# Tuning an antibody Fv against a Nocardia phosphopantetheine-binding protein

Our target is a phosphopantetheine-binding protein from Nocardia: MAGIHEQLTALFVEDLRIERSRITPQTHLVADLGFDSLAFKITLSSIEARFAVKPPEQAAMECTTFDELALLVEECVRAQGVDRSVEPDAG

Our starting Fv, with each chain numbered sequentially, is: VH: EVQLVESGGGVVQPGRSLRLSCAASEFTFSDHSMHWVRQAPGKGLEWVALIRSYAGLKYYADSVKGRFTISRDNSKNTLYLQMNSLRAEDTAVYYCAREKYGDSPGYRGMDVWGQGTTVTVSS VL: EIVMTQSPAFMSATPGDKVNISCKASQDIRGYRNWYQQKPGEAAIFIIQEATTLLPGISPRFSGSGYGTDFTLTINNIESEDAAYYFCLQSSPSSRTFGGGTKVEIK

Computed backbone of the complex, before any changes:
């Protein structure tokens, strides 16, 4: 199974139409890819659809590189798993 | 007015521990990434640590990695720095600093600083 | 770790002068660099965000320039109130590094 980094790369290629060759862990979202607020909103919608997590827009915009965004998504997924393992939904 | 107030500084012997606190007021603390910055007597500024506003991601300067832990309690509007295995070179004024909130992407810098709390590590 | 090298370490200026402070990064940091002002015994003040953006309430006499590795803080028409230490900061991901600082005195 592909890790978060590889799945997020696929998201960038497929949903955002970014050439795969432009995507490395060190790629700067703003400085190299030209992300603006709209791009982050679109990216977060795709992240929610693929990973079932909803990082706040502000938190995503604080990410400088692709790797930092992948780490944010990773931690959001991990926190969701911890919540499920601690208490099953009673209601 | 926006304020950050550090506390917990003091004089300690090498190898001991100390915990700093930073009380935040007059802004939405949970929206902001937070930093610790220190300044040794007569020296320049040294960044120490960062904790992100969301997911609690943490980053440290190499000089403190493994010895210091940054943390936050959003319900108490408080930032912490746990300092273990203190050394003489950790002697400094420690500042708490807020990362600027913004409506556009990019790194935003430290727009509000506290007045600092002094840590002296001496034998 | 990215090293930020500031020069000069010290300068003396006359009111009305144009002052330039250089900051060089050990590697390409694009525009991820900030400038701070610190007066003795005080906390620092954020003056320039990301190369060129001036913070609200900061005099337009301050400006920043540069991209990649070479950056400059410029103070036009310097005034006595500008006497302070100035620091650049790199904010490339996962770490932050201050330059060594520049002390500016006004005669």
């Amino acid at each position: 199974m592909a890790g978060i980094h590889e799945q997020l790369t696929a998201l960038f290629v497929e949903d955002l139409r970014i050439e795969r060759s432009r995507i490395t862990p060190q790629t700067h979202l703003v400085a190299d890819l030209g992300f603006d607020s709209l791009a982050f909103k679109i990216t977060l919608s795709s992240i929610e659809a693929r990973f079932a997590v909803k990082p706040p827009e502000q938190a995503a915009m604080e990410c400088t590189t692709f790797d930092e965004l992948a780490l944010l998504v990773e931690e959001c997924v991990r926190a969701q798993g911890v919540d499920r393992s601690v208490e099953p939904d009673a209601g | 007015e926006v304020q950050l107030v550090e506390s917990g500084g003091g004089v300690v012997q090498p190898g001991r521990s100390l915990r700093l606190s930073c009380a935040a007021s007059e802004f939405t603390f949970s929206d902001h990434s937070m930093h610790w910055v220190r300044q040794a007597p007569g020296k320049g500024l040294e960044w120490v640590a960062l904790i992100r506003s969301y997911a609690g991601l943490k980053y440290y300067a190499d000089s403190v990695k493994g010895r210091f832990t940054i943390s936050r309690d959003n319900s108490k509007n408080t930032l912490y720095l746990q300092m273990n295995s203190l050394r003489a070179e950790d002697t400094a004024v420690y500042y708490c600093a807020r990362e600027k909130y913004g409506d556009s992407p990019g790194y935003r810098g430290m727009d509000v600083w506290g007045q600092g709390t002094t840590v002296t590590v001496s034998s | 770790e990215i090293v930020m090298t500031q020069s000069p370490a010290f300068m003396s200026a006359t009111p009305g002068d144009k002052v330039n402070i250089s900051c060089k990064a050990s590697q390409d940091i694009r525009g991820y660099r900030n400038w701070y002002q610190q007066k003795p015994g005080e906390a620092a003040i954020f003056i320039i965000q990301e190369a060129t953006t001036l913070l609200p309430g900061i005099s337009p006499r301050f400006s920043g320039s540069g991209y990649g590795t070479d950056f400059t803080l410029t103070i036009n028409n310097i005034e006595s109130e500008d006497a302070a230490y100035y620091f650049c900061l790199q904010s490339s991901p996962s770490s932050r590094t201050f330059g060594g600082g520049t002390k500016v005195e006004i005669k």

Every structure and outcome here is a computed prediction, and none has been checked by experiment.

## Heavy-chain P105R/G106L

Within the binder, heavy-chain P105R/G106L is predicted to decrease affinity sharply. In CDR-H3, Pro105 nestles against the target's Asp36, Ser37, Phe40 and Met61. Arginine keeps only Asp36 of these and adds Val30, while the leucine finds no steady partner. Heavy-chain Arg52 also shifts its contacts. The pair may disturb the loop's shape, but we cannot blame either substitution alone. We keep the starting design.

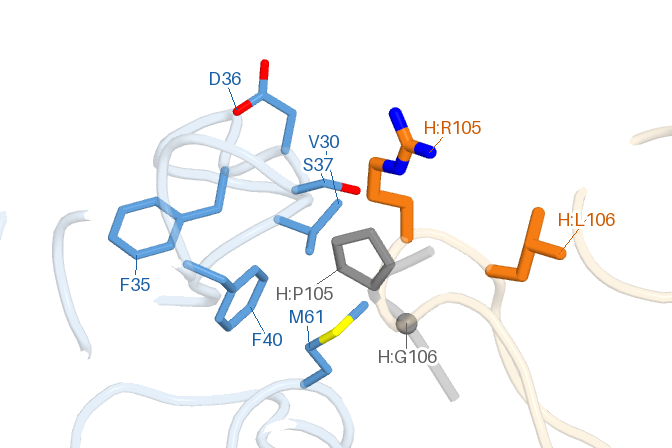
Heavy-chain P105R/G106L near target Val30, Asp36, Phe40 and Met61, with old side chains gray, new ones orange and target residues blue. Each close-up shows one of several predicted models, with close polar atoms joined by dashes; only those that persist from model to model count as bonds in the text.

## Heavy-chain D103W / light-chain P93R

The prediction places D103W/P93R above the running best. Heavy-chain Trp103 keeps the backbone hydrogen bond that aspartate makes to target Ser37. Light-chain Arg93 only grazes target Gln26 and Glu68, but its neighbor Ser92 gains a backbone hydrogen bond to target His28. That bond may help, as may a more positive binder facing an acidic surface. We carry both substitutions forward.

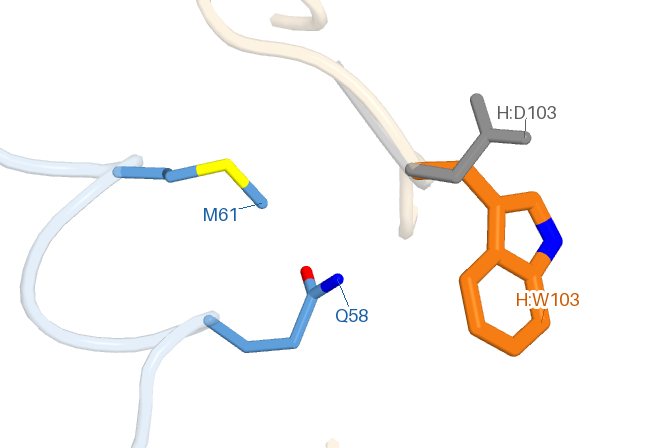
Heavy-chain D103W with target Gln58 and Met61.

## Heavy-chain Y54I/Y101R

With heavy-chain Y54I/Y101R, predicted binding goes down against the running best. Tyr54, in CDR-H2, covers a nonpolar target patch made of Pro55, Pro56, Ala59, Leu72 and Cys76. The smaller isoleucine gives up Pro55 and Cys76, whereas heavy-chain position 101 rests on target Gln58 either way. Poorer coverage of the patch is a plausible cause, though other contacts move too.

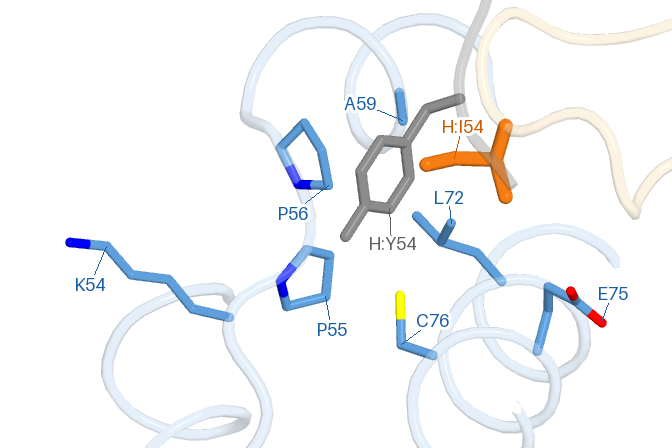
Heavy-chain Y54I among target Pro55, Pro56, Ala59, Leu72 and Cys76.

## Heavy-chain R108N

Carrying heavy-chain R108N, the Fv is expected to bind more weakly than the running best. Arg108 reaches out from CDR-H3 to lie against target Glu62 and hydrogen-bond to the target backbone at Met61, Glu62 and Cys63. Asparagine merely brushes target Gln58. It is also polar, but seems too short to serve that stretch of backbone.

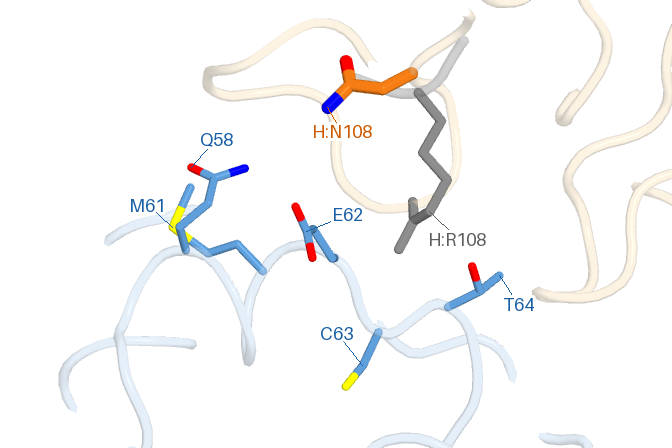
Heavy-chain R108N with target Gln58, Met61, Glu62 and Cys63.

## Heavy-chain R52A/Y54I

Heavy-chain R52A/Y54I is modelled as a far poorer binder than the running best. Before the change, Arg52 forms salt bridges to target Glu62 and Glu68, and Tyr54 covers the nonpolar patch. Afterward, the Fv cannot be placed reliably on the target, so we have no new contacts to read. Trimming both side chains may remove too much of CDR-H2's hold.

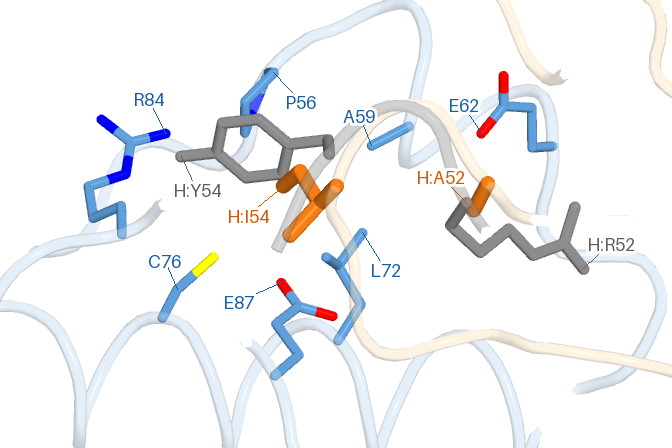
Heavy-chain R52A/Y54I with target Pro56, Ala59, Glu62 and Leu72.

## Heavy-chain R108Y / light-chain Y32H

The R108Y/Y32H change greatly decreases computed affinity relative to the running best. It removes heavy-chain Arg108, with its bonds to the target backbone, and light-chain Tyr32, which lies against target His28, Ala31 and Thr64 and hydrogen-bonds to the Ala31 backbone. Again no trustworthy pose emerges, and we cannot say which loss matters more.

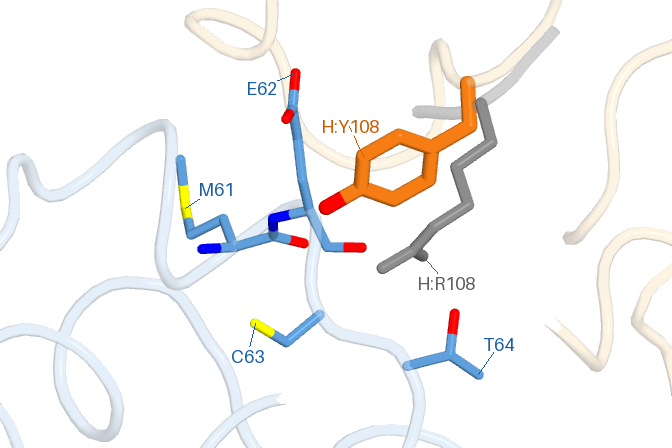
Heavy-chain R108Y, laid onto the earlier design's pose, with target Met61, Glu62, Cys63 and Thr64.

## Heavy-chain Y59M

The calculation puts heavy-chain Y59M below the running best. Tyr59 only skims target Leu71, and methionine makes no lasting contact. Yet its CDR-H2 neighbors Arg52, Tyr54 and Leu57 lose packing against target Glu62, Pro55 and Leu71, respectively. We might infer that the aromatic ring supports the loop in a way a flexible side chain cannot.

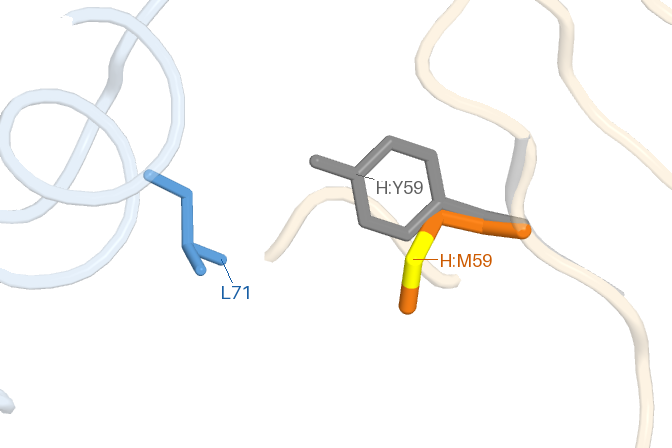
Heavy-chain Y59M beside target Leu71.

## Heavy-chain Y54K

Put Y54K on the heavy chain, and predicted binding falls relative to the running best. Of the target patch under the tyrosine, lysine retains only Pro56, and the pose shifts. Here position 54 changes on its own, and the result suggests that a slender, charged side chain is a poor substitute for a broad ring on this nonpolar surface.

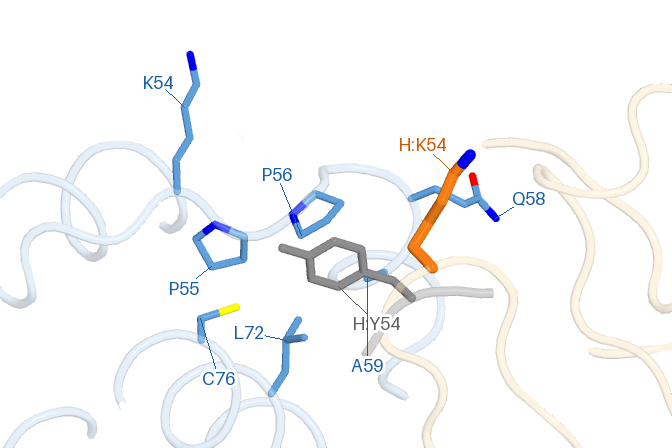
Heavy-chain Y54K with target Pro55, Pro56, Ala59, Leu72 and Cys76.

## Heavy-chain L57M/P105K

Carrying heavy-chain L57M/P105K, the Fv is expected to bind about as well as the running best. Met57 keeps leucine's contacts with target Leu71 and Leu72 but drops Glu75. Lys105 abandons nearly all of proline's packing, while heavy-chain Trp103 settles onto target Asp36, Phe40 and Met61. The tryptophan may be compensating, so proline appears replaceable in some settings. We adopt neither substitution.

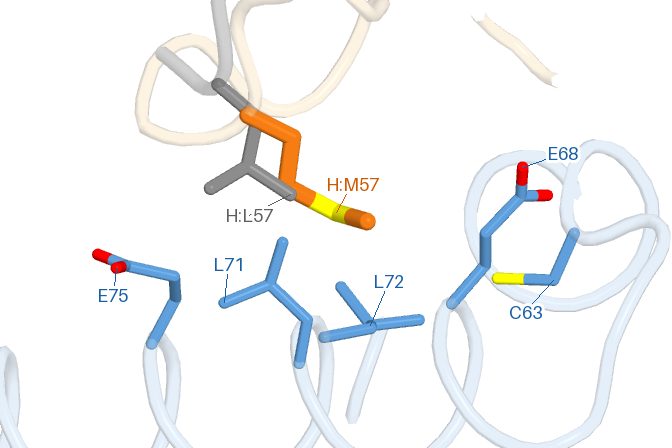
Heavy-chain L57M with target Leu71, Leu72 and Glu75.

## Heavy-chain S104F / light-chain Y32F

S104F/Y32F is predicted to make a much poorer binder than the running best. Heavy-chain Ser104 hardly meets the target, whereas phenylalanine presses on target Val30. Light-chain Phe32 preserves the ring's packing but, lacking a hydroxyl, loses the hydrogen bond to the backbone of target Ala31. The cost could come from that bond, from added bulk in CDR-H3, or from both.

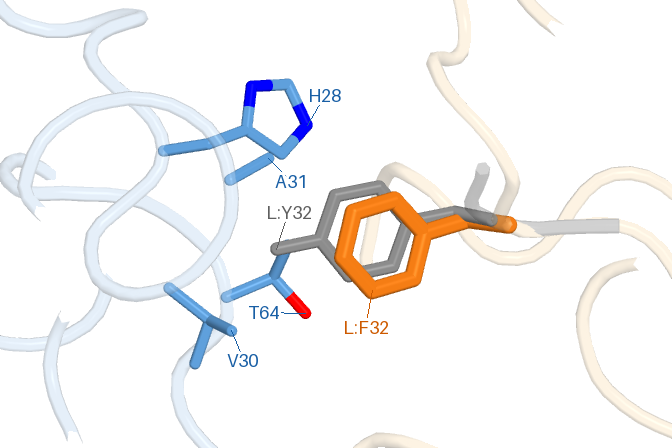
Light-chain Y32F with target His28, Val30, Ala31 and Thr64.

## Heavy-chain Y59W

Within the binder, heavy-chain Y59W increases predicted affinity over the running best. Tryptophan lightly touches target Glu68 as well as Leu71. Meanwhile, heavy-chain Arg52 loses its salt bridge to target Glu62, and heavy-chain Trp103 its backbone bond to target Ser37. These contacts do not explain the gain, although loop support from an aromatic ring would fit both this and the methionine result. Y59W joins the running best.

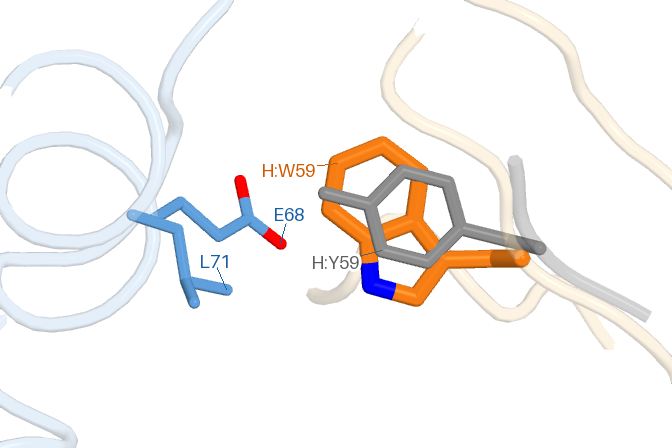
Heavy-chain Y59W beside target Glu68 and Leu71.

## Heavy-chain P105G / light-chain S94L

The prediction places P105G/S94L far below the running best. Heavy-chain Gly105 surrenders proline's packing on target Val30, Asp36, Phe40 and Met61, and may loosen the loop. Light-chain Leu94 keeps a backbone hydrogen bond to target Glu68, but replaces serine's side-chain bond with nonpolar packing against that charged residue. Either substitution could be costly.

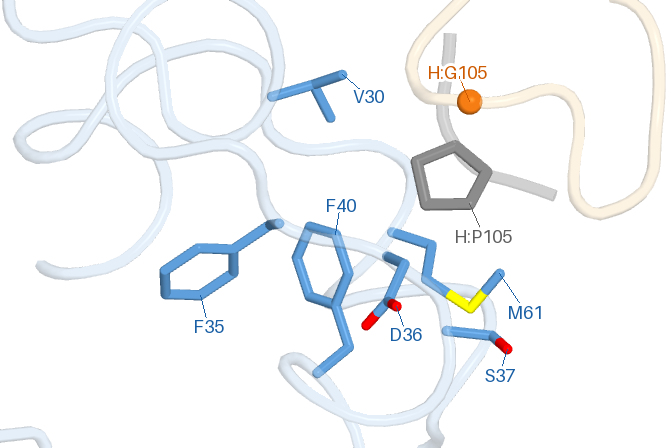
Heavy-chain P105G with target Val30, Asp36, Phe40 and Met61.

## Light-chain S94N

With light-chain S94N, computed binding is down from the running best. Like serine, asparagine hydrogen-bonds to target Glu68 through both backbone and side chain. Elsewhere, heavy-chain Arg52 trades its bond to the backbone of target Glu62 for a salt bridge, and heavy-chain Arg108 gains hydrogen bonds. Nothing here clearly accounts for the decline.

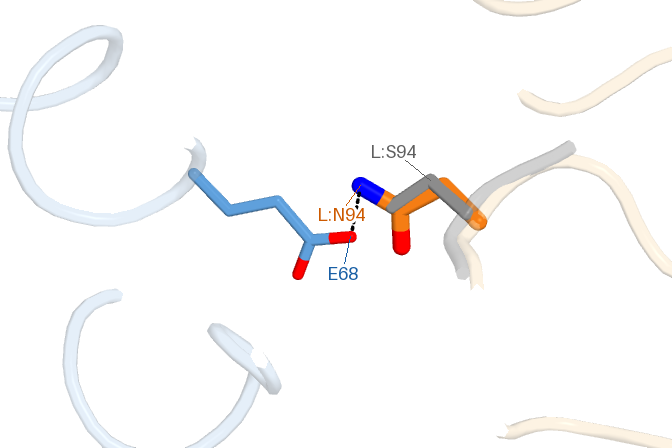
Light-chain S94N beside target Glu68.

## Light-chain R30I

Carrying light-chain R30I, the Fv is expected to bind far more weakly than the running best. Arg30, in CDR-L1, lies along target His28 and Ala31 and forms a salt bridge with Asp32. Isoleucine retains only Ala31, and light-chain Tyr32 loses both its packing and its hydrogen bond there. Arginine's charge and reach probably secure this part of the interface.

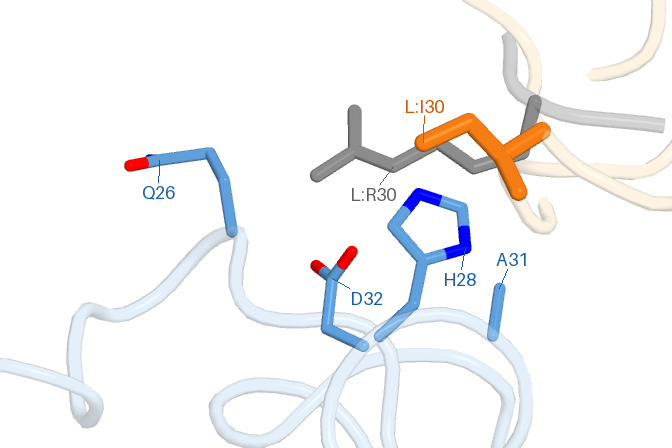
Light-chain R30I with target Gln26, His28, Ala31 and Asp32.

## Heavy-chain D31N/Y54E

Heavy-chain D31N/Y54E is modelled as a poorer binder than the running best. Position 31 stays peripheral, exchanging a glancing contact with target Glu62 for one with Gln58. Heavy-chain Glu54, like the lysine earlier, holds only target Pro56. This fits a patch that disfavors either charge, though D31N may contribute.

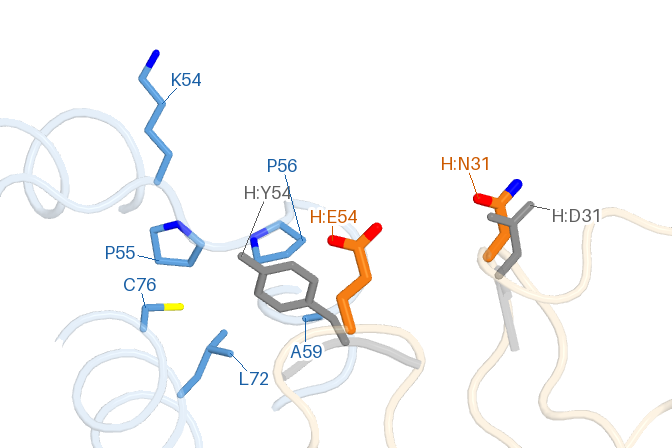
Heavy-chain D31N/Y54E with target Pro55, Pro56, Ala59, Leu72 and Cys76.

## Heavy-chain S33N / light-chain S94P

The S33N/S94P change steeply decreases predicted affinity relative to the running best. Heavy-chain Asn33 still hydrogen-bonds to target Glu62. Light-chain Pro94, with neither a hydroxyl nor a backbone NH, loses serine's bonds to target Glu68. That is a tempting explanation, but CDR-H2 contacts also rearrange, and the larger residue at heavy-chain position 33 may share the blame.

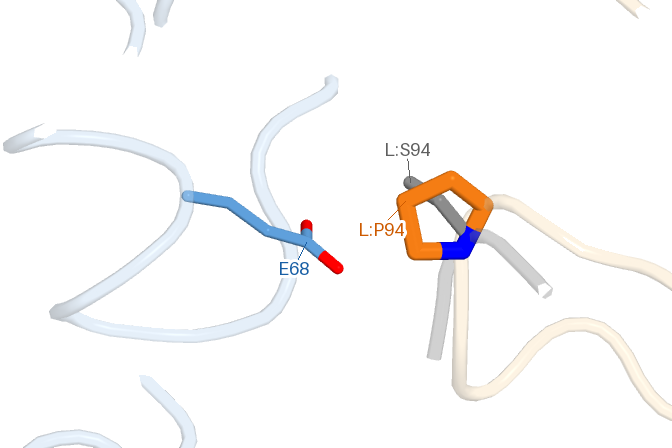
Light-chain S94P beside target Glu68.

## Heavy-chain Y59W/D103W with light-chain P93R

Our best design overall carries heavy-chain Y59W/D103W and light-chain P93R. It is predicted to be far better than the start, and its interface is modelled with confidence.

Its sequence is: VH: EVQLVESGGGVVQPGRSLRLSCAASEFTFSDHSMHWVRQAPGKGLEWVALIRSYAGLKWYADSVKGRFTISRDNSKNTLYLQMNSLRAEDTAVYYCAREKYGWSPGYRGMDVWGQGTTVTVSS VL: EIVMTQSPAFMSATPGDKVNISCKASQDIRGYRNWYQQKPGEAAIFIIQEATTLLPGISPRFSGSGYGTDFTLTINNIESEDAAYYFCLQSSRSSRTFGGGTKVEIK

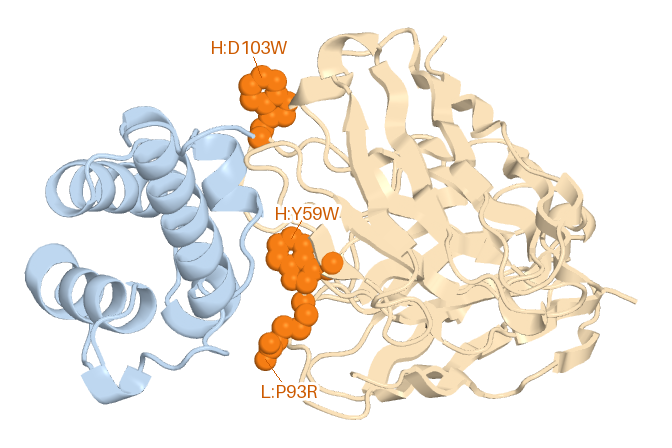
The whole final complex, with the target pale blue, the binder pale orange and side chains that differ from the start as orange spheres.

So what does this target want? The predictions favor positive charges and hydrogen-bond donors facing its acidic residues. Heavy-chain Ser33, Arg52 and Ser53 surround target Glu62, heavy-chain Arg52 and light-chain Ser94 engage target Glu68, and light-chain Arg30 pairs with target Asp32. They also favor a long arginine at heavy-chain position 108, and keeping light-chain Tyr32, whose ring and hydroxyl both meet the target around Ala31.

On the nonpolar surfaces, they favor a broad aromatic ring at heavy-chain position 54 and a hydrophobic side chain at 57. Heavy-chain Pro105 covers target Phe40 and Met61, a job Trp103 may sometimes take over. At heavy-chain position 59, tryptophan does better than tyrosine and methionine worse, despite little direct contact. D103W/P93R earns its credit only as a pair.

The predictions argue against charge at heavy-chain position 54, against shortening the interface arginines, and against replacing light-chain Ser94, even with a residue that keeps its hydrogen bonds.